A glutamate on one helix of the target, a bacterial four-helix bundle protein, lies against the CDR3 loop of the starting nanobody. All effects on binding described here, like the structures behind them, come from a prediction model and not from laboratory tests.

Target sequence: MPGRKYGDFRDLEVWQQCREIRREIWQLAKTFPNTEKFRLSDQMIRSSRSATDCIAEGYGRYHYQENIQFCRHARGSLFELMNQVDTVLDCGYTNEQYSNKLIDKIQNAIRTLNGYIRYLQNQKESAKQKNSKT

Starting nanobody, numbered sequentially along the chain: EVQLVESGGGLVQAGGSLRLFCAASGFSVSDDNIAWLRQAPGKRREWVALIPNDDFEDYADSVKDRFTISRDNAKNTVSLQMNSLKPEDTAIYFCARIKNFILDLWGQGTQVTVSS

Structure prediction before any mutation:
Amino acid sequence: MPGRKYGDFRDLEVWQQCREIRREIWQLAKTFPNTEKFRLSDQMIRSSRSATDCIAEGYGRYHYQENIQFCRHARGSLFELMNQVDTVLDCGYTNEQYSNKLIDKIQNAIRTLNGYIRYLQNQKESAKQKNSKT
Amino acid sequence: EVQLVESGGGLVQAGGSLRLFCAASGFSVSDDNIAWLRQAPGKRREWVALIPNDDFEDYADSVKDRFTISRDNAKNTVSLQMNSLKPEDTAIYFCARIKNFILDLWGQGTQVTVSS
């Protein structure tokens, strides 16, 4: 129902940000010349999907450290995507204003992801302290 | 009890304006990030606007320069001023709290209908 929590990774702020980036990359990559279909278009679509996939897979892991490692992989995919946006501009497939706006969105997602990783690290340490007395 | 309650929805002609309000109880709007999202019939829920507690406001591209999010700490509300409304803005609008990187609290929503 509208306005209800999903109760899973879809309620994560960073997943929502990466979903918006993934949607935008899909639309952008379709505008490239056909020679890019299996090159830059394919690479950007994969990187943007990998970011959301890694966040979701990490959420599904039992151990905090596993979740953190998948979040680090998601961060790697976002940096890869940022580099690919720079390539799009170099190729002349977009203008500087649009590319800067898209890079800003990617940077915002990276900042949120860094905060989420730190949050998970704190939760991991709290769980260790509860278990250390046994 | 921790709540968010939206108000201000209604029917408006294309090109018109509406102001939505999100009233918080049980916590302060200054402590957490507050977002507006919307869902049109048959569509997936989408991001509209964000007002962080420690950074600049952000907007979806489709509403940028037409919508303005603001906070009133004295009334403990967040508002969304919607100008130059279009039929595609028709949706149920929700406010949500982001706490610990999770959208953990939602209002019931308020209907906005923009007729052509």

That glutamate is the target's E13. The binder's F101 and L103 make backbone hydrogen bonds with target E13 and D11, respectively, while its framework rests on the target's N-terminal loop. Every substitution below is in the binder, and each variant is built on and compared with the template, the best design so far.

## Positions 32, 50 and 102

What happens with D32Y in CDR1, L50H in CDR2 and I102Q in CDR3? The variant is a better predicted binder and becomes the template. L50 only grazes target E13, whereas H50 hydrogen bonds to it, and the binder's N33 now does too. Polar partners for this carboxylate plausibly help, though no substitution is tested alone. Position 102 shifts its packing from target D11 to L12, and position 32 has no steady contact before or after.

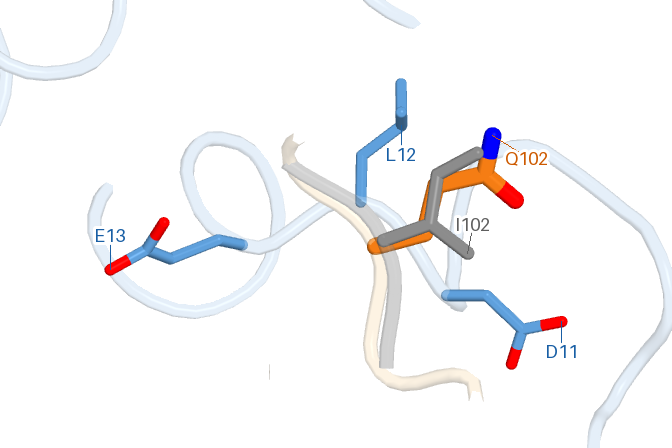
I102Q beside target D11, L12 and E13, with the old side chain gray, the new one orange and the target's residues blue. The close-ups each come from a single predicted structure, whose polar contacts are dashed; the text counts only contacts that most of the models share.

## Positions 98 and 101

How do I98R and F101Y fare together in CDR3? They rank far worse, and the model cannot place the binder reliably. In the template, I98 packs against target E13 and the F101 ring lies on target G115, Y116 and Y119. Arginine could complement the glutamate's charge, but may be too long for the space. This pair alone cannot show which substitution is responsible.

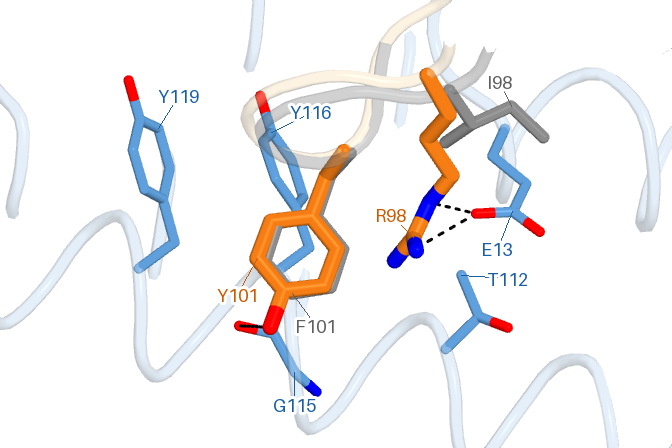
F101Y and I98R with target E13, T112, G115, Y116 and Y119.

## Positions 33 and 104

What about N33L in CDR1 with D104Y in CDR3? The calculation strongly disfavors the pair and finds no trustworthy pose. Leucine's side chain cannot make the hydrogen bond that N33 gives to target E13, which is one possible cause. D104 only brushes target K5, but a bulky ring there could also disturb the loop.

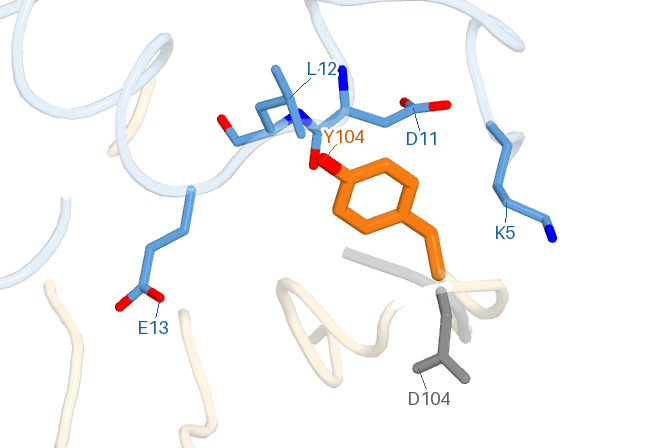
D104Y laid onto the template's pose, near target K5, D11, L12 and E13.

## Positions 100 and 101

What follows from the neighboring CDR3 substitutions N100D and F101N? The result is a far poorer predicted binder, with no dependable placement. Both original residues pack on target Y119. The variant puts a charge beside that ring and swaps phenylalanine for a small amide, probably leaving the aromatic patch poorly covered.

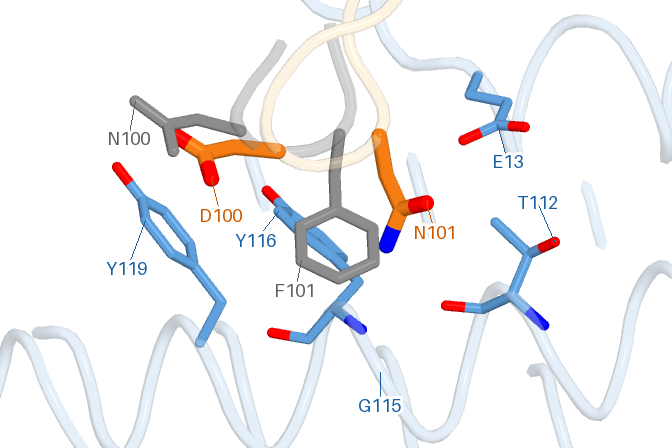
F101N and N100D laid onto the template's pose, with target E13, G115, Y116 and Y119.

## Positions 59, 101 and 103

How does Y59D in CDR2 combine with F101L and L103E in CDR3? The set is computed to be very unfavorable, and its pose is uncertain. In the template, the backbone of Y59 hydrogen bonds to target K105. Leucine at 101 remains hydrophobic but lacks a flat ring, and glutamate at 103 brings negative charge toward target D11 and E13. Either could contribute.

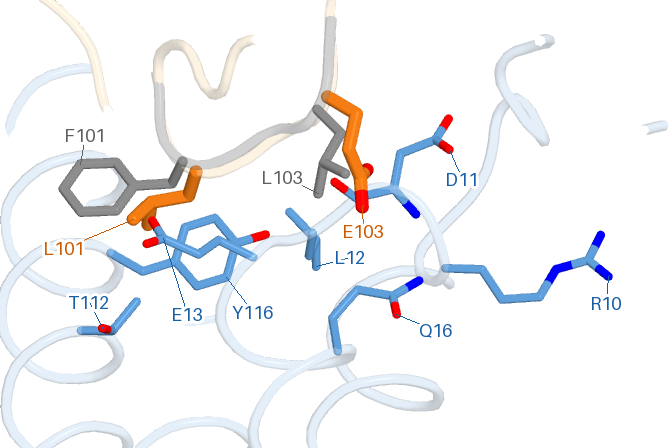
F101L and L103E laid onto the template's pose, with target D11, E13, Q16 and Y116.

## Positions 50, 56 and 102

What do H50L and F56S in CDR2 do alongside Q102L? The variant ranks worse. With leucine restored at 50, target E13 loses its hydrogen bonds from both that position and the binder's N33, supporting the idea that they matter. S56 gives up a faint contact with target N108 and R111. L102 packs on target D11 as well as L12, and binder D61 regains a salt bridge with target K105, but these gains do not compensate.

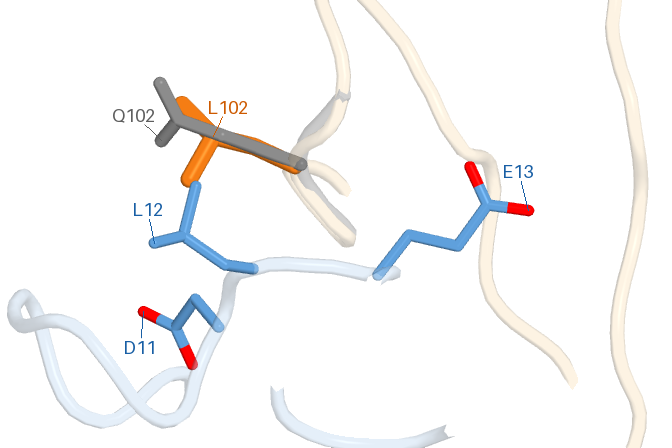
Q102L beside target D11, L12 and E13.

## Positions 100 and 103

Where do the hydrophobic CDR3 substitutions N100I and L103M lead? They are predicted to be very harmful. I100 still packs on target Y119, and M103 keeps the backbone bond to target D11 while reaching Q16. Elsewhere, binder R45 leaves target Y6, and binder D58 gains a salt bridge with target K105. These modest shifts do not explain so large a drop.

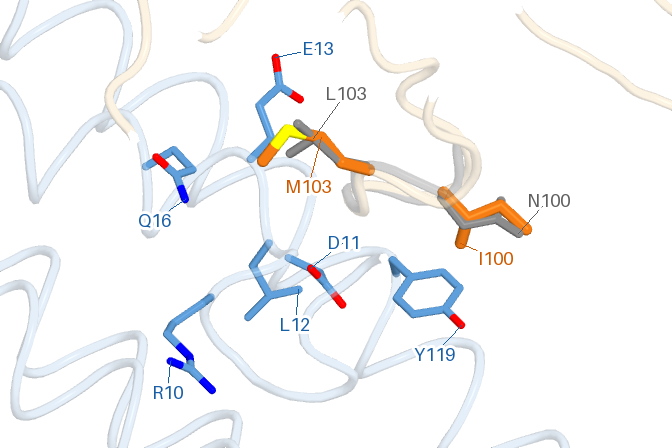
L103M and N100I with target D11, E13, Q16 and Y119.

## Positions 98, 101 and 103

What is the effect of I98L, F101L and L103Y, all in CDR3? This variant ranks far worse and cannot be positioned with confidence. It reshapes the residue against target E13, removes the ring lying on target Y116 and Y119, and adds bulk where the backbone meets target D11. Keeping the loop broadly hydrophobic appears insufficient without the matching shapes.

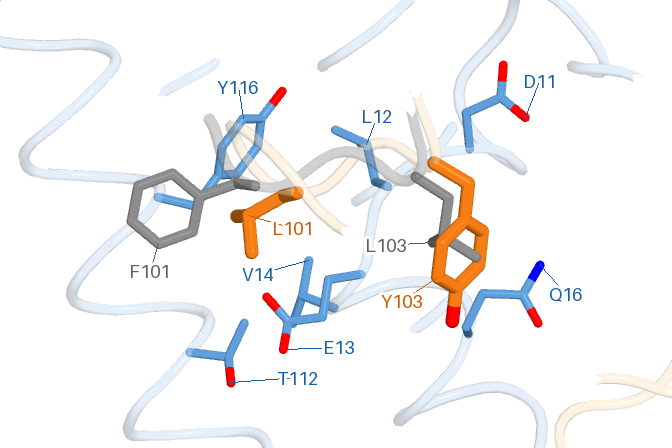
F101L and L103Y laid onto the template's pose, with target D11, E13, Q16 and Y116.

## Positions 101 and 102

How does the loop respond to F101V with Q102H? The pair is heavily disfavored by the calculation, again without a reliable pose. Valine is probably too short to span target G115, Y116 and Y119 as phenylalanine does. Histidine replaces the glutamine resting on target L12, and its share of the effect is unknown.

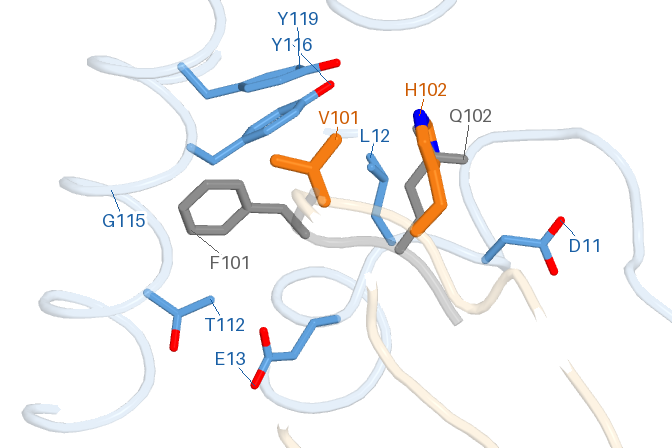
F101V and Q102H laid onto the template's pose, with target L12, E13, G115, Y116 and Y119.

## Positions 56, 101 and 103

What comes of F56S, F101Y and L103N? The variant is a poorer predicted binder, though it has a defined pose. Y101 keeps the ring packing and adds a hydrogen bond to the backbone of target G115. N103 keeps its backbone bond and adds a hydrogen bond to target Q16, while position 56 loses its light touch. The new bonds may not repay the cost of taking polar groups out of water. Since tyrosine fits here, I98R becomes the likelier cause of the earlier lost pose.

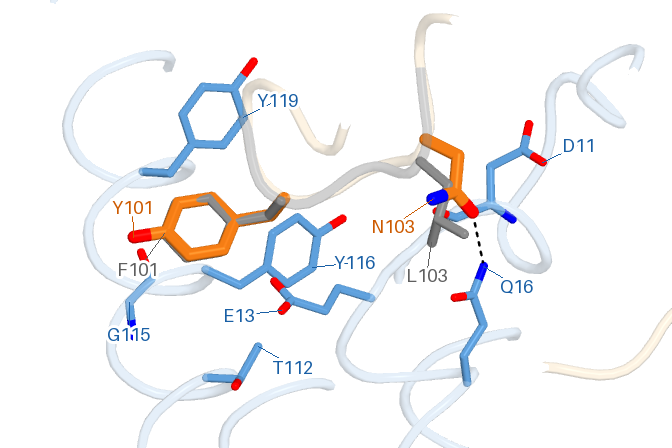
F101Y and L103N with target D11, E13, Q16, G115, Y116 and Y119.

## Positions 52 and 98

What does P52Y in CDR2 bring when paired with I98A? The pair is computed to be favorable, and this variant becomes the template. P52 has no steady contact, whereas Y52 reaches far enough to hydrogen bond with target Q17 and N108. A98 still packs on target E13 despite its small size. The binder's R45 and D58 gain salt bridges with target D11 and K105, respectively. Added reach and reduced crowding could both help.

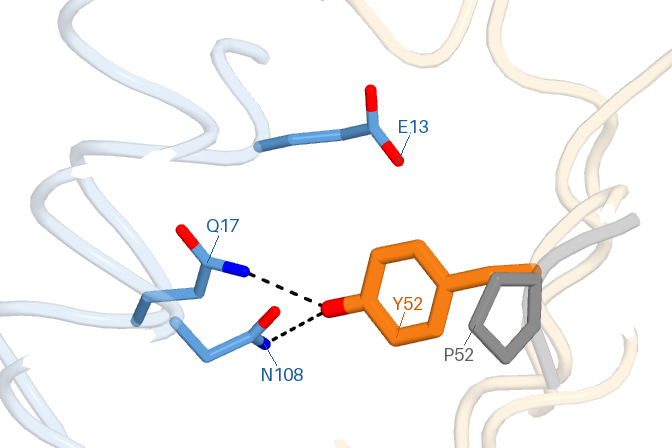
P52Y with target E13, Q17 and N108.

## Positions 53, 56 and 58

How do N53T, F56S and D58S work out in CDR2? They rank better and are carried into the template. Position 53 has no steady contact either way, S56 gives up packing on target N108, and S58 loses the salt bridge with target K105, which binder D61 takes over. The binder's Y52 also loses its bond to target N108. With mostly losses, the contacts do not explain the gain. F56S also appears in two poorer variants, so its own effect remains unclear.

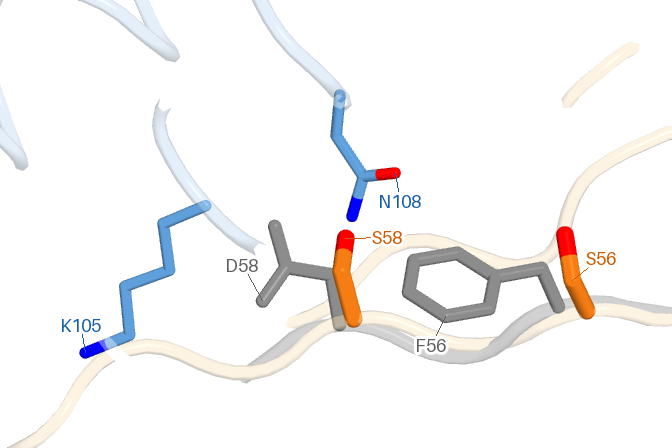
D58S and F56S near target K105 and N108.

## Positions 98 and 104

What happens when CDR3 takes A98R and D104E? Predicted binding is far poorer, and no convincing pose emerges. D104E only lengthens an acid that skims target K5, while A98R puts a long side chain where a methyl group meets target E13. Both variants with R98 lose their pose, suggesting that space matters more here than opposite charge.

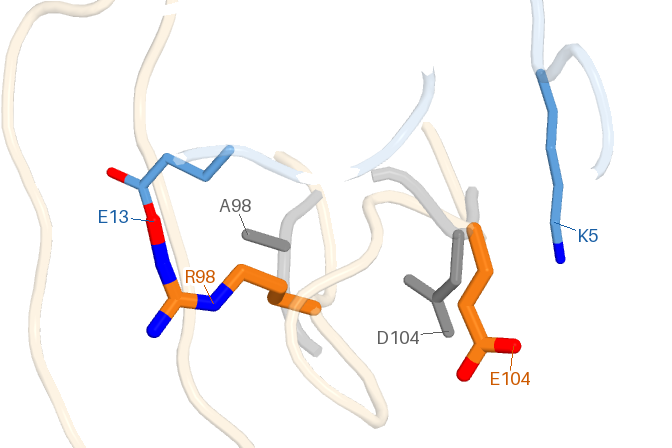
A98R and D104E with target K5 and E13.

## Positions 101 and 102 revisited

What about F101H with Q102L? The calculation disfavors the pair. Like tyrosine, H101 preserves the packing and backbone bond of F101 and adds a hydrogen bond to the backbone of target G115. L102 again touches target D11 and L12. No contact is lost to explain the decline, although a polar ring may suit this patch less well, and leucine may be a poor neighbor for the aspartate.

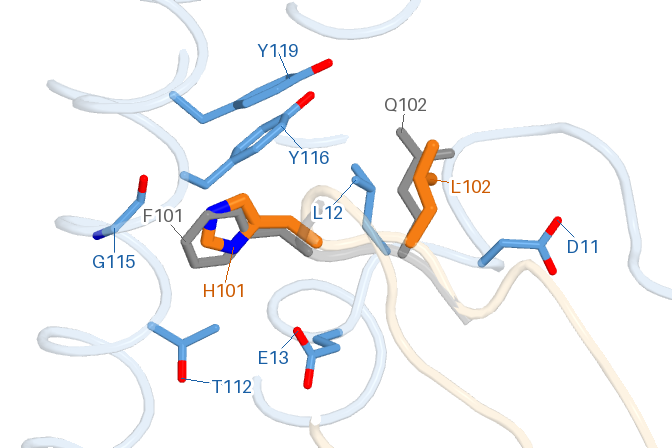
F101H and Q102L with target D11, L12, E13, G115, Y116 and Y119.

## Positions 52 and 103

How do Y52H and L103I compare with the template? They rank much worse. Y52 by now only grazes target Q17, and H52 has no steady contact. I103 keeps the backbone bond to target D11 and adds packing there. Branching close to the backbone might strain the loop, but the contacts leave the size of the loss unexplained.

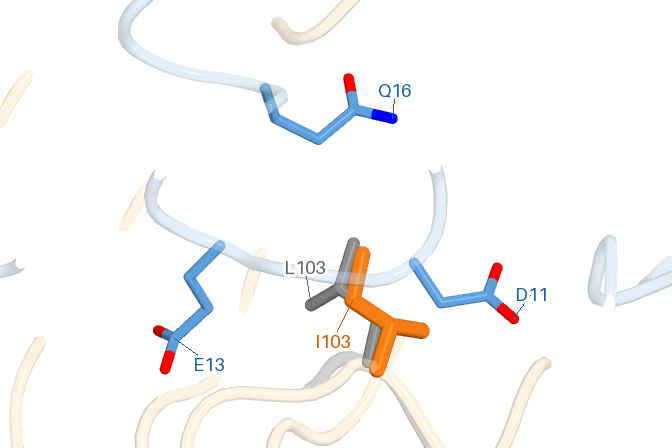
L103I beside target D11, E13 and Q16.

## Positions 33 and 100

What results from N33R with N100L? The combination is predicted to be very harmful. R33 replaces the hydrogen bond to target E13 with a salt bridge and packing, while L100 still rests on target Y119. Binder E46 now lies near the like charge of target E20, perhaps because the longer arginine shifts the binder. Position 100 could equally be responsible, since every variant that changes it ranks far worse.

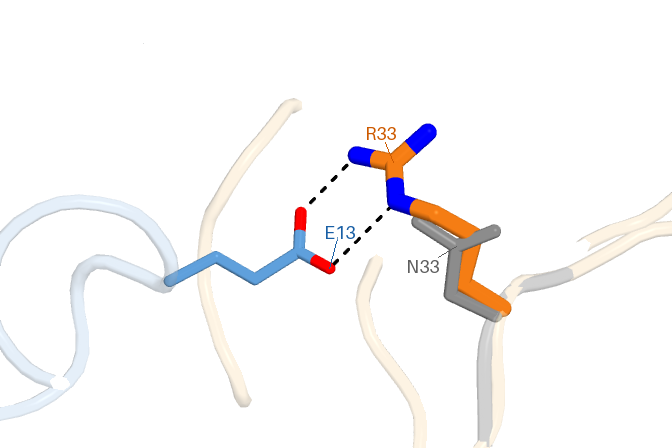
N33R beside target E13.

## What the target favors

The best design carries D32Y, L50H, P52Y, N53T, F56S, D58S, I98A and I102Q. It ranks far better than the start, and its predicted interface is confident.

Final sequence: EVQLVESGGGLVQAGGSLRLFCAASGFSVSDYNIAWLRQAPGKRREWVAHIYTDDSESYADSVKDRFTISRDNAKNTVSLQMNSLKPEDTAIYFCARAKNFQLDLWGQGTQVTVSS

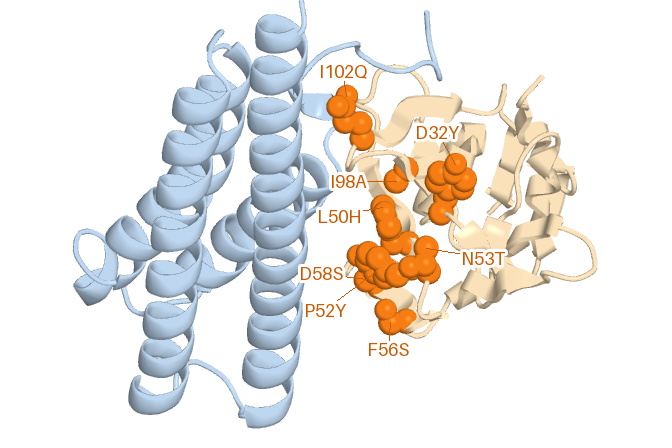
The whole final complex, with the target pale blue, the binder pale orange and the side chains that differ from the start as orange spheres.

The predictions favor surrounding target E13 with modest polar side chains, the binder's N33 and H50, and a small nonpolar one, A98. They favor F101 on target G115, Y116 and Y119: only variants with a ring at 101 keep a pose, and those with polar rings rank worse. The preferred CDR3 also has N100 on target Y119, Q102 on target L12 and L103 at target D11, with the backbones of 101 and 103 hydrogen bonded to the target.

Around this core, the binder's R45, F94 and W106 cover the target's N-terminal loop, and its E46 and D61 pair with target R23 and K105. Positions 53, 56 and 58 accept small polar residues.

The calculations argue against arginine at 33 or 98, hydrophobic replacements at 33, 100 or 102, and exchanging F101 or L103, although these are all tested alongside other substitutions. On this target, an extra hydrogen bond or salt bridge does not by itself mean better predicted binding.